# Editing a helical minibinder against a Paracoccus lysozyme inhibitor

The target, a lysozyme inhibitor from Paracoccus: MMRLACLILACAALAGPGQAQTTLTLPLGGATLAEVTYLCDRGALIEVDYLNAGDNRLALLPIEGEQRIFVNVLAASGARYVSGEYEWWSKGRSATLTNAMDPAASQSCIQTD

The starting binder, 73 residues long: GPEGYLSAEELAFRLTVAGLERAYEALRAVREYAERREREGGLTRRERRNVRENEQELERRIAVLVALIHLLA

Co-folded model of the target and the binder:
């Protein structure tokens, strides 16, 4: 009896008011989503979601374990996306993740399929 | 079937199959990377840990997706 009650109270405490999620709904026509996995330096995997809705082009990928939204910008070749100090640049099956504040941390990636 | 008439169950099944295919392709790529690195002089301790963790996560994901396919089929 007391062990079940403790488990129930612990679950309720973890679901407390400070855990609300914020969502955004955009009524974009003609949206497509492409999910692409890359194998990067030192055996790291990066999973990228590409959202395209007309001129709205986004890449969603993890930075330090948290999803980050990158916005497409002009590029002479391939597709270039930016978010703060980071740049994700895809071209063909290849891509790079660079950090303008730490150029030595750049990663080279190739699409797994 | 015509795409205008997909049920929620049929859509869920198609998405699960696509996810499974991507997970298998990623697992193959990780294993091929590890084999190549071993031929080139061996994996570092950090690289070996990353490969092992990726394989474990992908194998677990595949097991879940296979179970979902059986549930949805």
């Amino acid at each position: 009896m007391m062990r079940l009650a403790c488990l129930i109270l612990a679950c309720a405490a973890l679901a407390g008011p400070g855990q609300a999620q914020t969502t955004l709904t955009l009524p974009l026509g003609g949206a497509t989503l492409a999910e692409v996995t890359y194998l990067c330096d030192r055996g790291a995997l990066i999973e990228v979601d590409y959202l395209n809705a007309g001129d709205n082009r986004l890449a969603l990928l993890p930075i330090e374990g948290e999803q980050r939204i990158f916005v497409n910008v002009l590029a002479a070749s391939g597709a270039r996306y930016v978010s703060g100090e980071y740049e994700w640049w895809s071209k063909g099956r290849s891509a790079t993740l660079t950090n303008a504040m730490d150029p030595a941390a750049s990663q080279s990636c190739i699409q797994t399929d | 079937g015509p795409e205008g008439y997909l049920s929620a169950e049929e859509l869920a099944f198609r998405l699960t199959v696509a996810g499974l295919e991507r997970a298998y392709e990623a697992l193959r790529a990780v294993r091929e990377y590890a084999e190549r690195r071993e031929r080139e002089g061996g994996l570092t301790r950090r690289e070996r840990r990353n490969v092992r963790e990726n394989e474990q996560e992908l194998e677990r994901r595949i097991a879940v997706l296979v179970a979902l396919i059986h549930l949805l089929a």

The site comprised target strand residues Glu35, Thr37, Leu39, Gly43, Ala44, Leu45 and Glu47, with loop residues Arg42, Thr112 and Asp113. The binder faced it with two helices, the first carrying Arg22, Glu25, Ala29, Val30 and Tyr33, and the second Arg46, Glu47, Asn50, Asn54, Leu58 and Arg61. Each candidate was made by editing the running best, initially this starting binder. All structures and binding outcomes here were computed, not measured.

## Leu30 and Trp58

When we introduced leucine in place of Val30 and tryptophan in place of Leu58, we saw far looser predicted binding. The original side chains, one from each helix, had both rested against target Leu45. The candidate could not be placed reliably on the target, perhaps because two larger groups crowded the same spot.

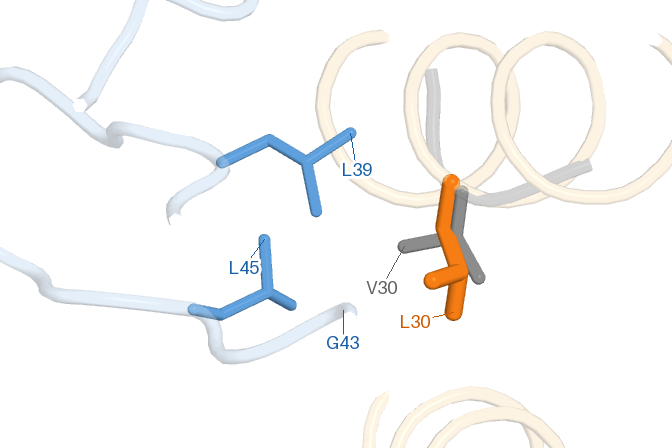
Leucine (orange) in place of Val30 (gray), overlaid on the earlier pose beside target Leu39, Gly43 and Leu45 (blue). These views use one predicted model apiece and draw its polar contacts as dashes; the discussion ignores those that don't recur across predictions.

## Gln46 and Ala47

Consider glutamine in place of Arg46 and alanine in place of Glu47. Relative to the running best, predicted affinity was about the same. Both original residues had lain against target Arg42. Glutamine only grazed it and removed a like charge, while alanine kept contact but removed an opposite charge, so the effects may have cancelled. Binder Val64 also gained contact with target Leu14. The candidate was not carried forward.

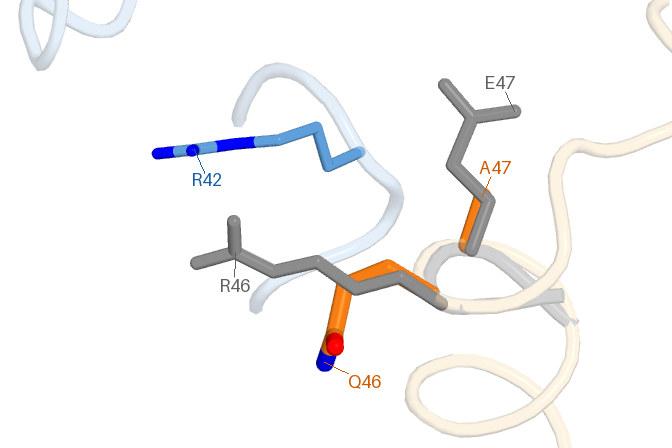
Glutamine and alanine in place of Arg46 and Glu47 near target Arg42, with the old binder overlaid on the new pose.

## Ile30 and Gln46

Where isoleucine stood in place of Val30 and glutamine in place of Arg46, predicted affinity climbed. Position 30 moved its contact from target Leu45 to Gly43, and glutamine again only brushed target Arg42. Isoleucine adds one carbon while keeping valine's branching near the backbone. A snugger fit, relief of charge repulsion, or both could explain the gain. This candidate became the running best.

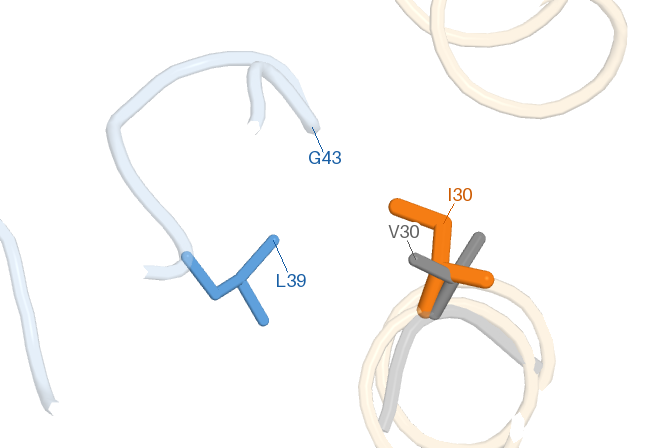
Isoleucine in place of Val30 near target Leu39 and Gly43, with the old binder overlaid on the new pose.

## Arg46 and Ile50

As far as predicted binding went, arginine in place of Gln46 with isoleucine in place of Asn50 was highly detrimental. Binder Asn50 had hydrogen-bonded to the backbone of target Arg42, which isoleucine's side chain cannot do. Arginine also restored a positive charge near that residue. Either change might explain why no dependable complex emerged.

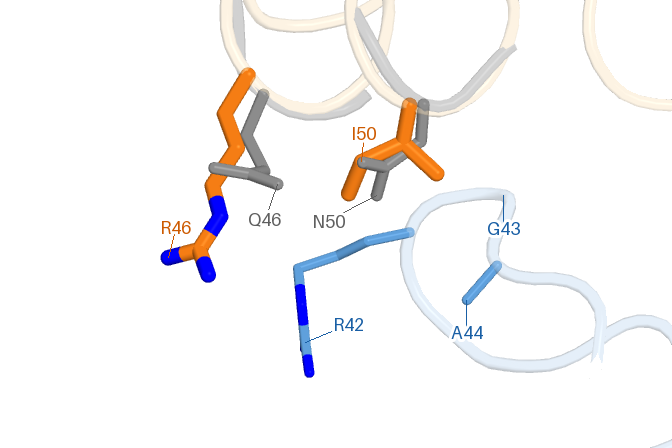
Isoleucine and arginine in place of Asn50 and Gln46, overlaid on the earlier pose beside target Arg42, Gly43 and Ala44.

## Trp33 and Leu47

With tryptophan in place of Tyr33 and leucine in place of Glu47, modelled binding was far worse. The tyrosine had nestled against target Leu39, Arg42 and Gly43 and hydrogen-bonded to the Gly43 backbone, while binder Glu47 had leaned on Arg42. The new binding position was uncertain. A bulkier ring without a hydroxyl, or the lost negative charge, could have been responsible.

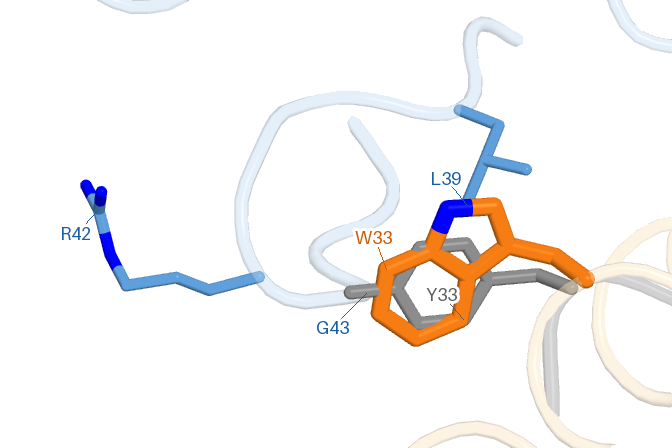
Tryptophan in place of Tyr33, overlaid on the earlier pose beside target Leu39, Arg42 and Gly43.

## Leu12 and Phe61

The candidate with leucine in place of Ala12 and phenylalanine in place of Arg61 was classified computationally as strongly affinity-reducing. Binder Ala12, in the first helix, had no lasting target contact, whereas Arg61 had formed a salt bridge with target Glu47. No convincing pose resulted, plausibly because an uncharged ring cannot replace that pairing.

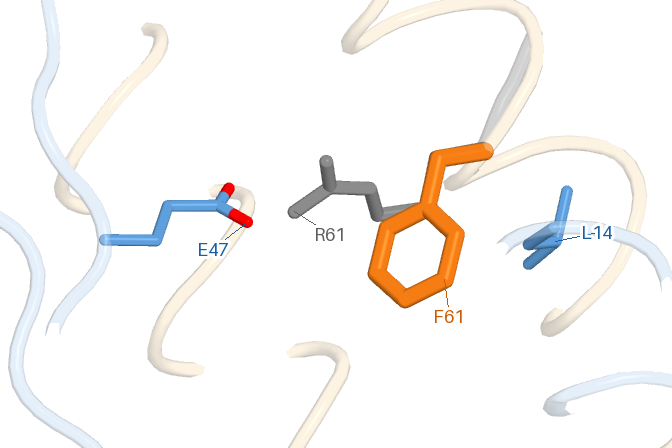
Phenylalanine in place of Arg61, overlaid on the earlier pose beside target Leu14 and Glu47.

## Glu12, Thr26 and Ala50

When we introduced glutamate in place of Ala12, threonine in place of Ala26 and alanine in place of Asn50, predicted binding became much looser. Binder Ala12 had no regular partner, but Ala26 had skimmed target Thr37, Leu45 and Thr112, where threonine may have lacked room. Alanine at 50 could not keep the side-chain bond to the target's Arg42 backbone. Without a trustworthy pose, these explanations remained tentative.

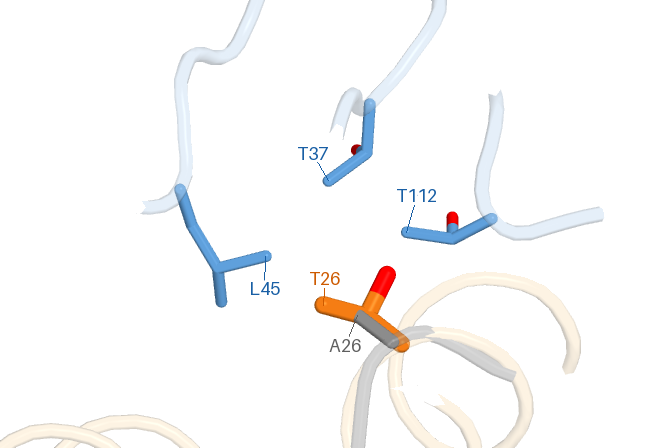
Threonine in place of Ala26, overlaid on the earlier pose beside target Thr37, Leu45 and Thr112.

## Ser16 and Ala50

Consider serine in place of Thr16 and alanine in place of Asn50. Relative to the running best, computed affinity was greatly lowered, and the binder's placement was unresolved. Thr16, in the first helix, had no persistent target contact, so losing the hydrogen bond to target Arg42 seemed the likelier cause.

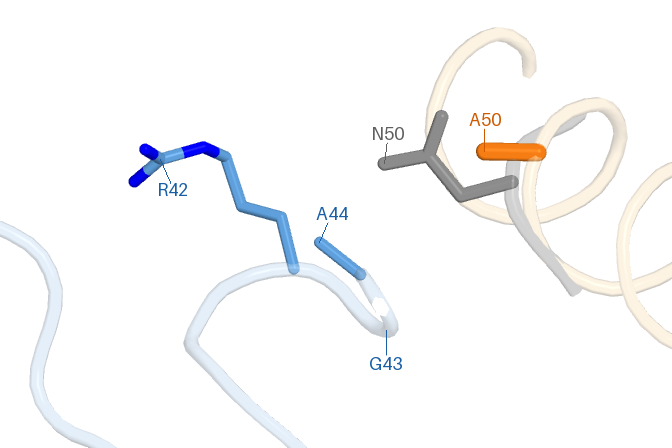
Alanine in place of Asn50, overlaid on the earlier pose beside target Arg42, Gly43 and Ala44.

## Thr12, Arg54 and Tyr71

Where threonine stood in place of Ala12, arginine in place of Asn54 and tyrosine in place of Leu71, predicted affinity fell steeply. Binder Asn54 had hydrogen-bonded to the backbone of target Gly43 and touched Leu45, a close fit that long, charged arginine might not reproduce. Leu71, late in the second helix, had made a backbone hydrogen bond to target Arg3, while Ala12 had no steady partner. No reliable arrangement was found.

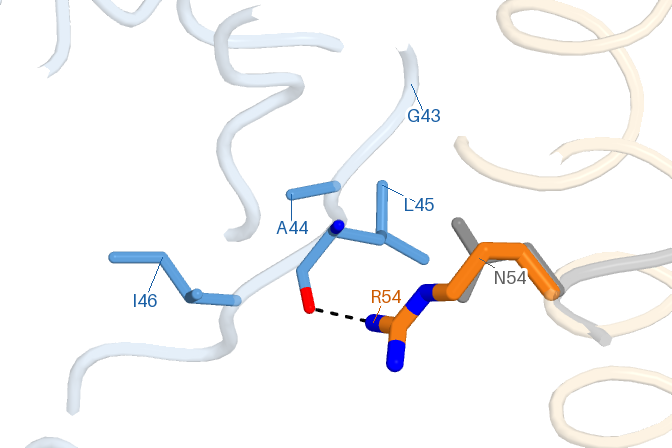
Arginine in place of Asn54, near target Gly43, Ala44, Leu45 and Ile46.

## Leu50 and Val73

For predicted binding, leucine in place of Asn50 with valine in place of Ala73 was very detrimental, leaving no credible pose. The binder's terminal Ala73 had made a backbone hydrogen bond to target Arg3. Leucine is close to asparagine in size but lacks its amide, suggesting that size alone could not replace the bond to target Arg42.

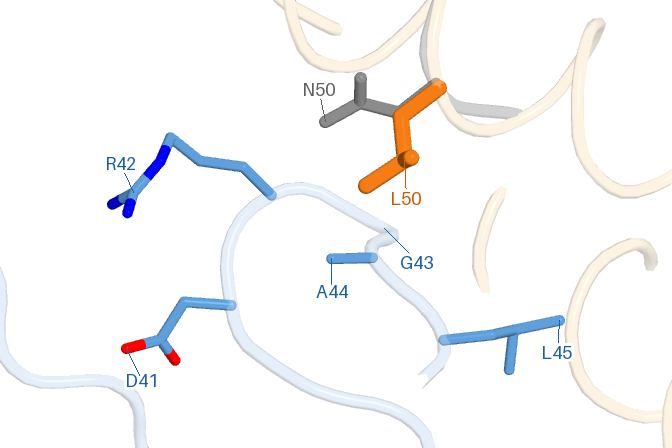
Leucine in place of Asn50, overlaid on the earlier pose beside target Asp41 through Leu45.

## Ser26, Ser29 and Arg54

Under three edits, serine in place of both Ala26 and Ala29 and arginine in place of Asn54, modelled binding was much worse. Binder Ala29 had sat against target Thr112, and Ala26 had grazed Thr37, Leu45 and Thr112. The complex was now poorly defined. Hydroxyls may have been costly to bury there, and arginine may again have disrupted the bond to target Gly43.

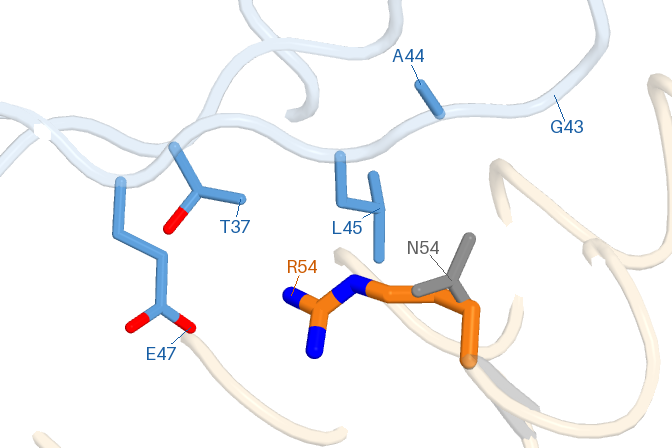
Arginine in place of Asn54, overlaid on the earlier pose beside target Thr37, Gly43, Ala44, Leu45 and Glu47.

## Ala16 and Arg24

The candidate with alanine in place of Thr16 and arginine in place of Tyr24 was predicted to be affinity-enhancing. Neither first-helix position touched the target consistently before or after, so contacts did not explain the gain. Both new residues generally favor helices more than those they replaced, which may have helped. Both edits joined Ile30 and Gln46 in the running best.

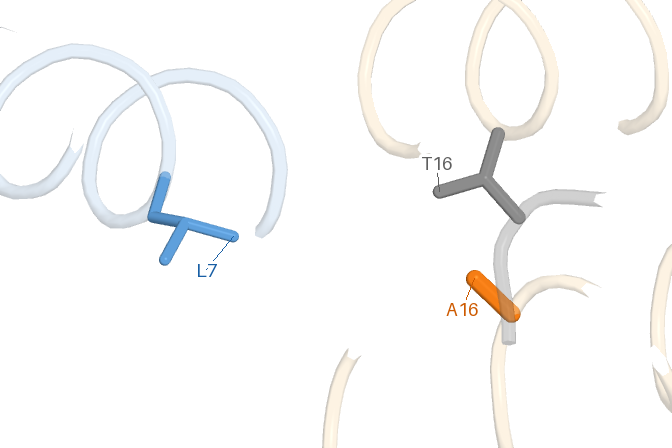
Alanine in place of Thr16, shown with target Leu7.

## Glu61 and Lys72

When we introduced glutamate in place of Arg61 and lysine in place of Leu72, we saw far looser computed binding. The pose shifted, and position 61 exchanged its salt bridge with target Glu47 for one with Arg3, also touching Met2. Position 72 lost contact with target Leu7. Repulsion between the two glutamates may have driven the shift, and the new salt bridge apparently did not compensate.

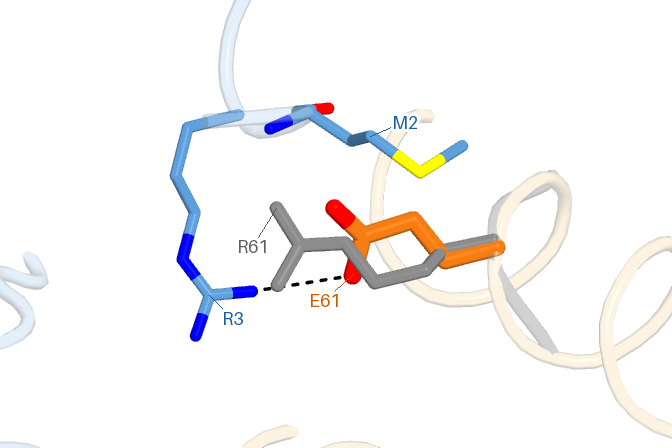
Glutamate in place of Arg61 near target Met2 and Arg3, with the old binder overlaid on the new pose.

## Leu26, His33 and Tyr58

Consider leucine in place of Ala26, histidine in place of Tyr33 and tyrosine in place of Leu58. Expected affinity was sharply lowered, with no clear docking position. Binder Ala26 had lightly touched target Thr37 and Thr112, as Leu58 had target Leu45, so larger residues may have crowded the interface. Histidine was perhaps too short to reproduce tyrosine's bond to target Gly43.

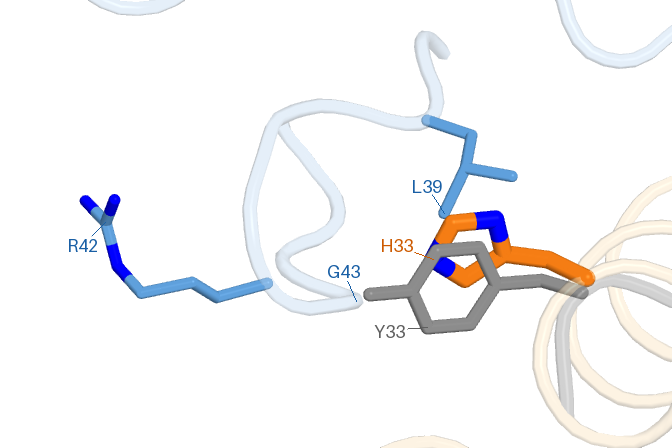
Histidine in place of Tyr33, overlaid on the earlier pose beside target Leu39, Arg42 and Gly43.

## Ser25, Ile50 and Asp54

Where serine stood in place of Glu25, isoleucine in place of Asn50 and aspartate in place of Asn54, predicted affinity dropped sharply and the pose became uncertain. Serine removed a like charge near target Asp113. However, neither isoleucine nor charged aspartate has a side-chain hydrogen-bond donor, so both bonds to the target backbone at Arg42 and Gly43 were probably lost.

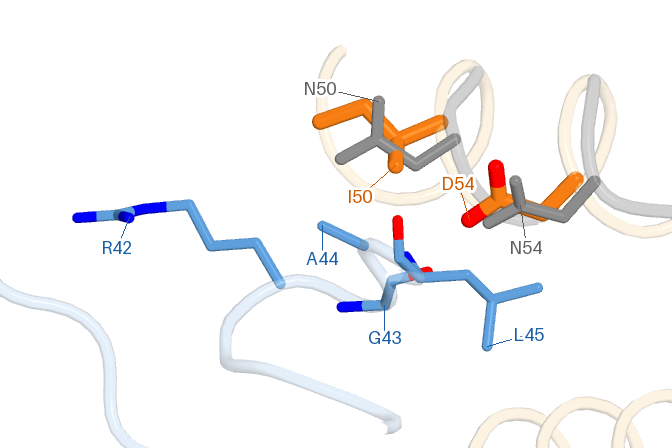
Aspartate and isoleucine in place of Asn54 and Asn50, near target Arg42 through Leu45.

## Ala25, Phe64 and Phe71

As far as predicted binding went, alanine in place of Glu25 with phenylalanine in place of both Val64 and Leu71 was beneficial. Alanine kept the contact with target Asp113 without bringing a negative charge beside it. Binder Val64 and Leu71 had touched target Leu14 and Cys6 respectively, but neither phenylalanine held a lasting contact. Reduced repulsion was a plausible cause, though not tested alone. All three edits entered the running best.

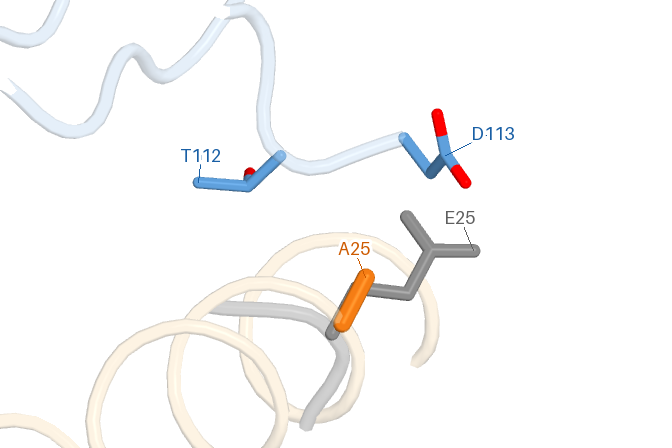
Alanine in place of Glu25, near target Thr112 and Asp113.

## Gln47 and Leu50

With glutamine in place of Glu47 and leucine in place of Asn50, computed binding was far worse. Glutamine loosened the contact with target Arg42, and leucine traded the hydrogen bond to that residue's backbone for packing against Gly43 and Ala44. Binder Leu58 also settled against target Leu45. The added packing seemed a poor substitute for the polar interactions.

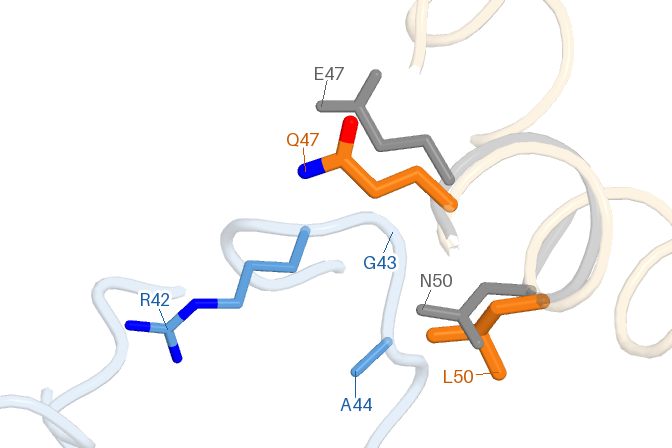
Leucine and glutamine in place of Asn50 and Glu47, near target Arg42, Gly43 and Ala44.

## Lys47 and Lys61

Lysine in place of both Glu47 and Arg61 was classified as strongly affinity-reducing in the prediction, and no secure pose emerged. Binder Lys47 put a positive charge where glutamate had met target Arg42, probably causing repulsion. Lys61 preserved charge but lacked arginine's broad guanidinium group, which may have mattered for pairing with target Glu47.

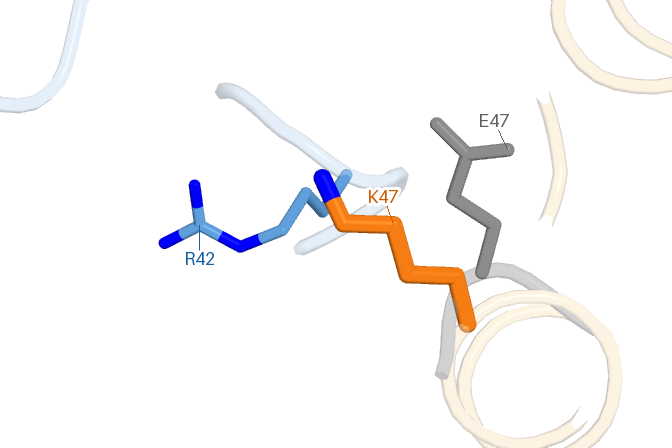
Lysine in place of binder Glu47, overlaid on the earlier pose beside target Arg42.

## Gly26 and Trp50

When we introduced glycine in place of Ala26 and tryptophan in place of Asn50, predicted binding was much looser, and the binder could not be positioned with confidence. Glycine removed the methyl group near target Thr37 and Thr112 and may have destabilized the helix. Tryptophan was probably too bulky to mimic asparagine's bond to target Arg42.

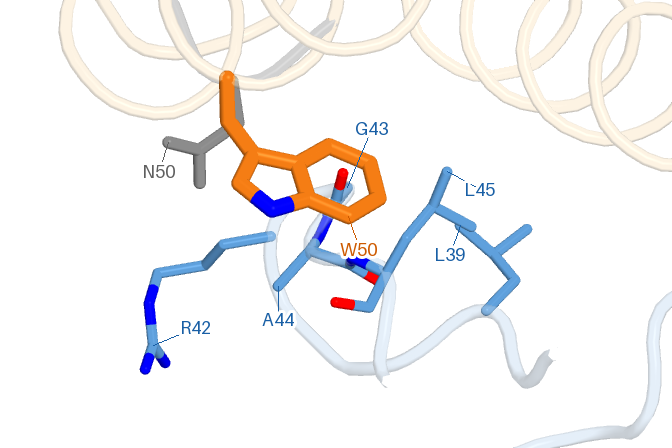
Tryptophan in place of Asn50, overlaid on the earlier pose beside target Leu39 and Arg42 through Leu45.

## The resulting design and what the target wanted

The best design overall: GPEGYLSAEELAFRLAVAGLERARAALRAIREYAERREREGGLTRQERRNVRENEQELERRIAFLVALIHFLA

It carried Ala16, Arg24, Ala25, Ile30, Gln46, Phe64 and Phe71, and its predicted binding was far better than that of the start. In its confidently modelled interface, binder Ile30 rested on target Leu45, and Gln46 hydrogen-bonded to target Arg42.

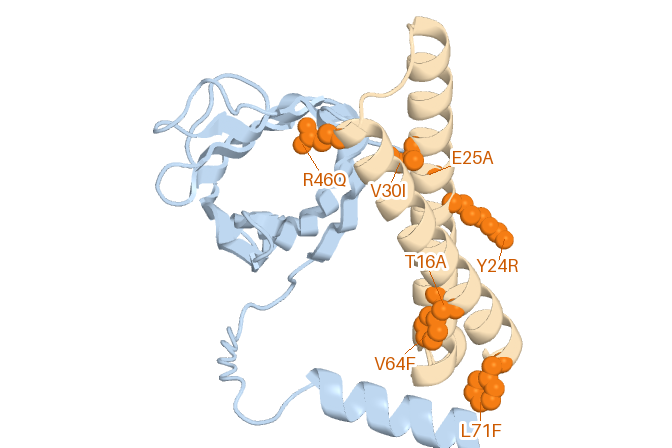
The final complex, with the target pale blue, the binder pale orange and side chains that differ from the start as orange spheres.

The predictions favored a binder that hydrogen-bonded to the target backbone, reaching Arg42 with Asn50 and Gly43 with Tyr33 and Asn54. Around this center, they favored salt bridges from binder Arg61 to target Glu47 and from the unedited Arg22 to target Glu35. They also favored modest side chains: isoleucine at 30 against target Leu45, and alanines at 26 and 29 near target Thr112. The best design had neutral residues at 25 and 46, facing target Asp113 and Arg42, and kept glutamate at 47, although alanine there was tolerated alongside Gln46.

The predictions argued against like charges across the interface, extra bulk at binder positions 26 and 58, and replacing Tyr33, Asn50, Asn54 or Arg61. Because every candidate combined edits, these preferences remained inferences. The best supported was to keep a small polar amide at position 50, since every candidate without it was predicted to bind far worse.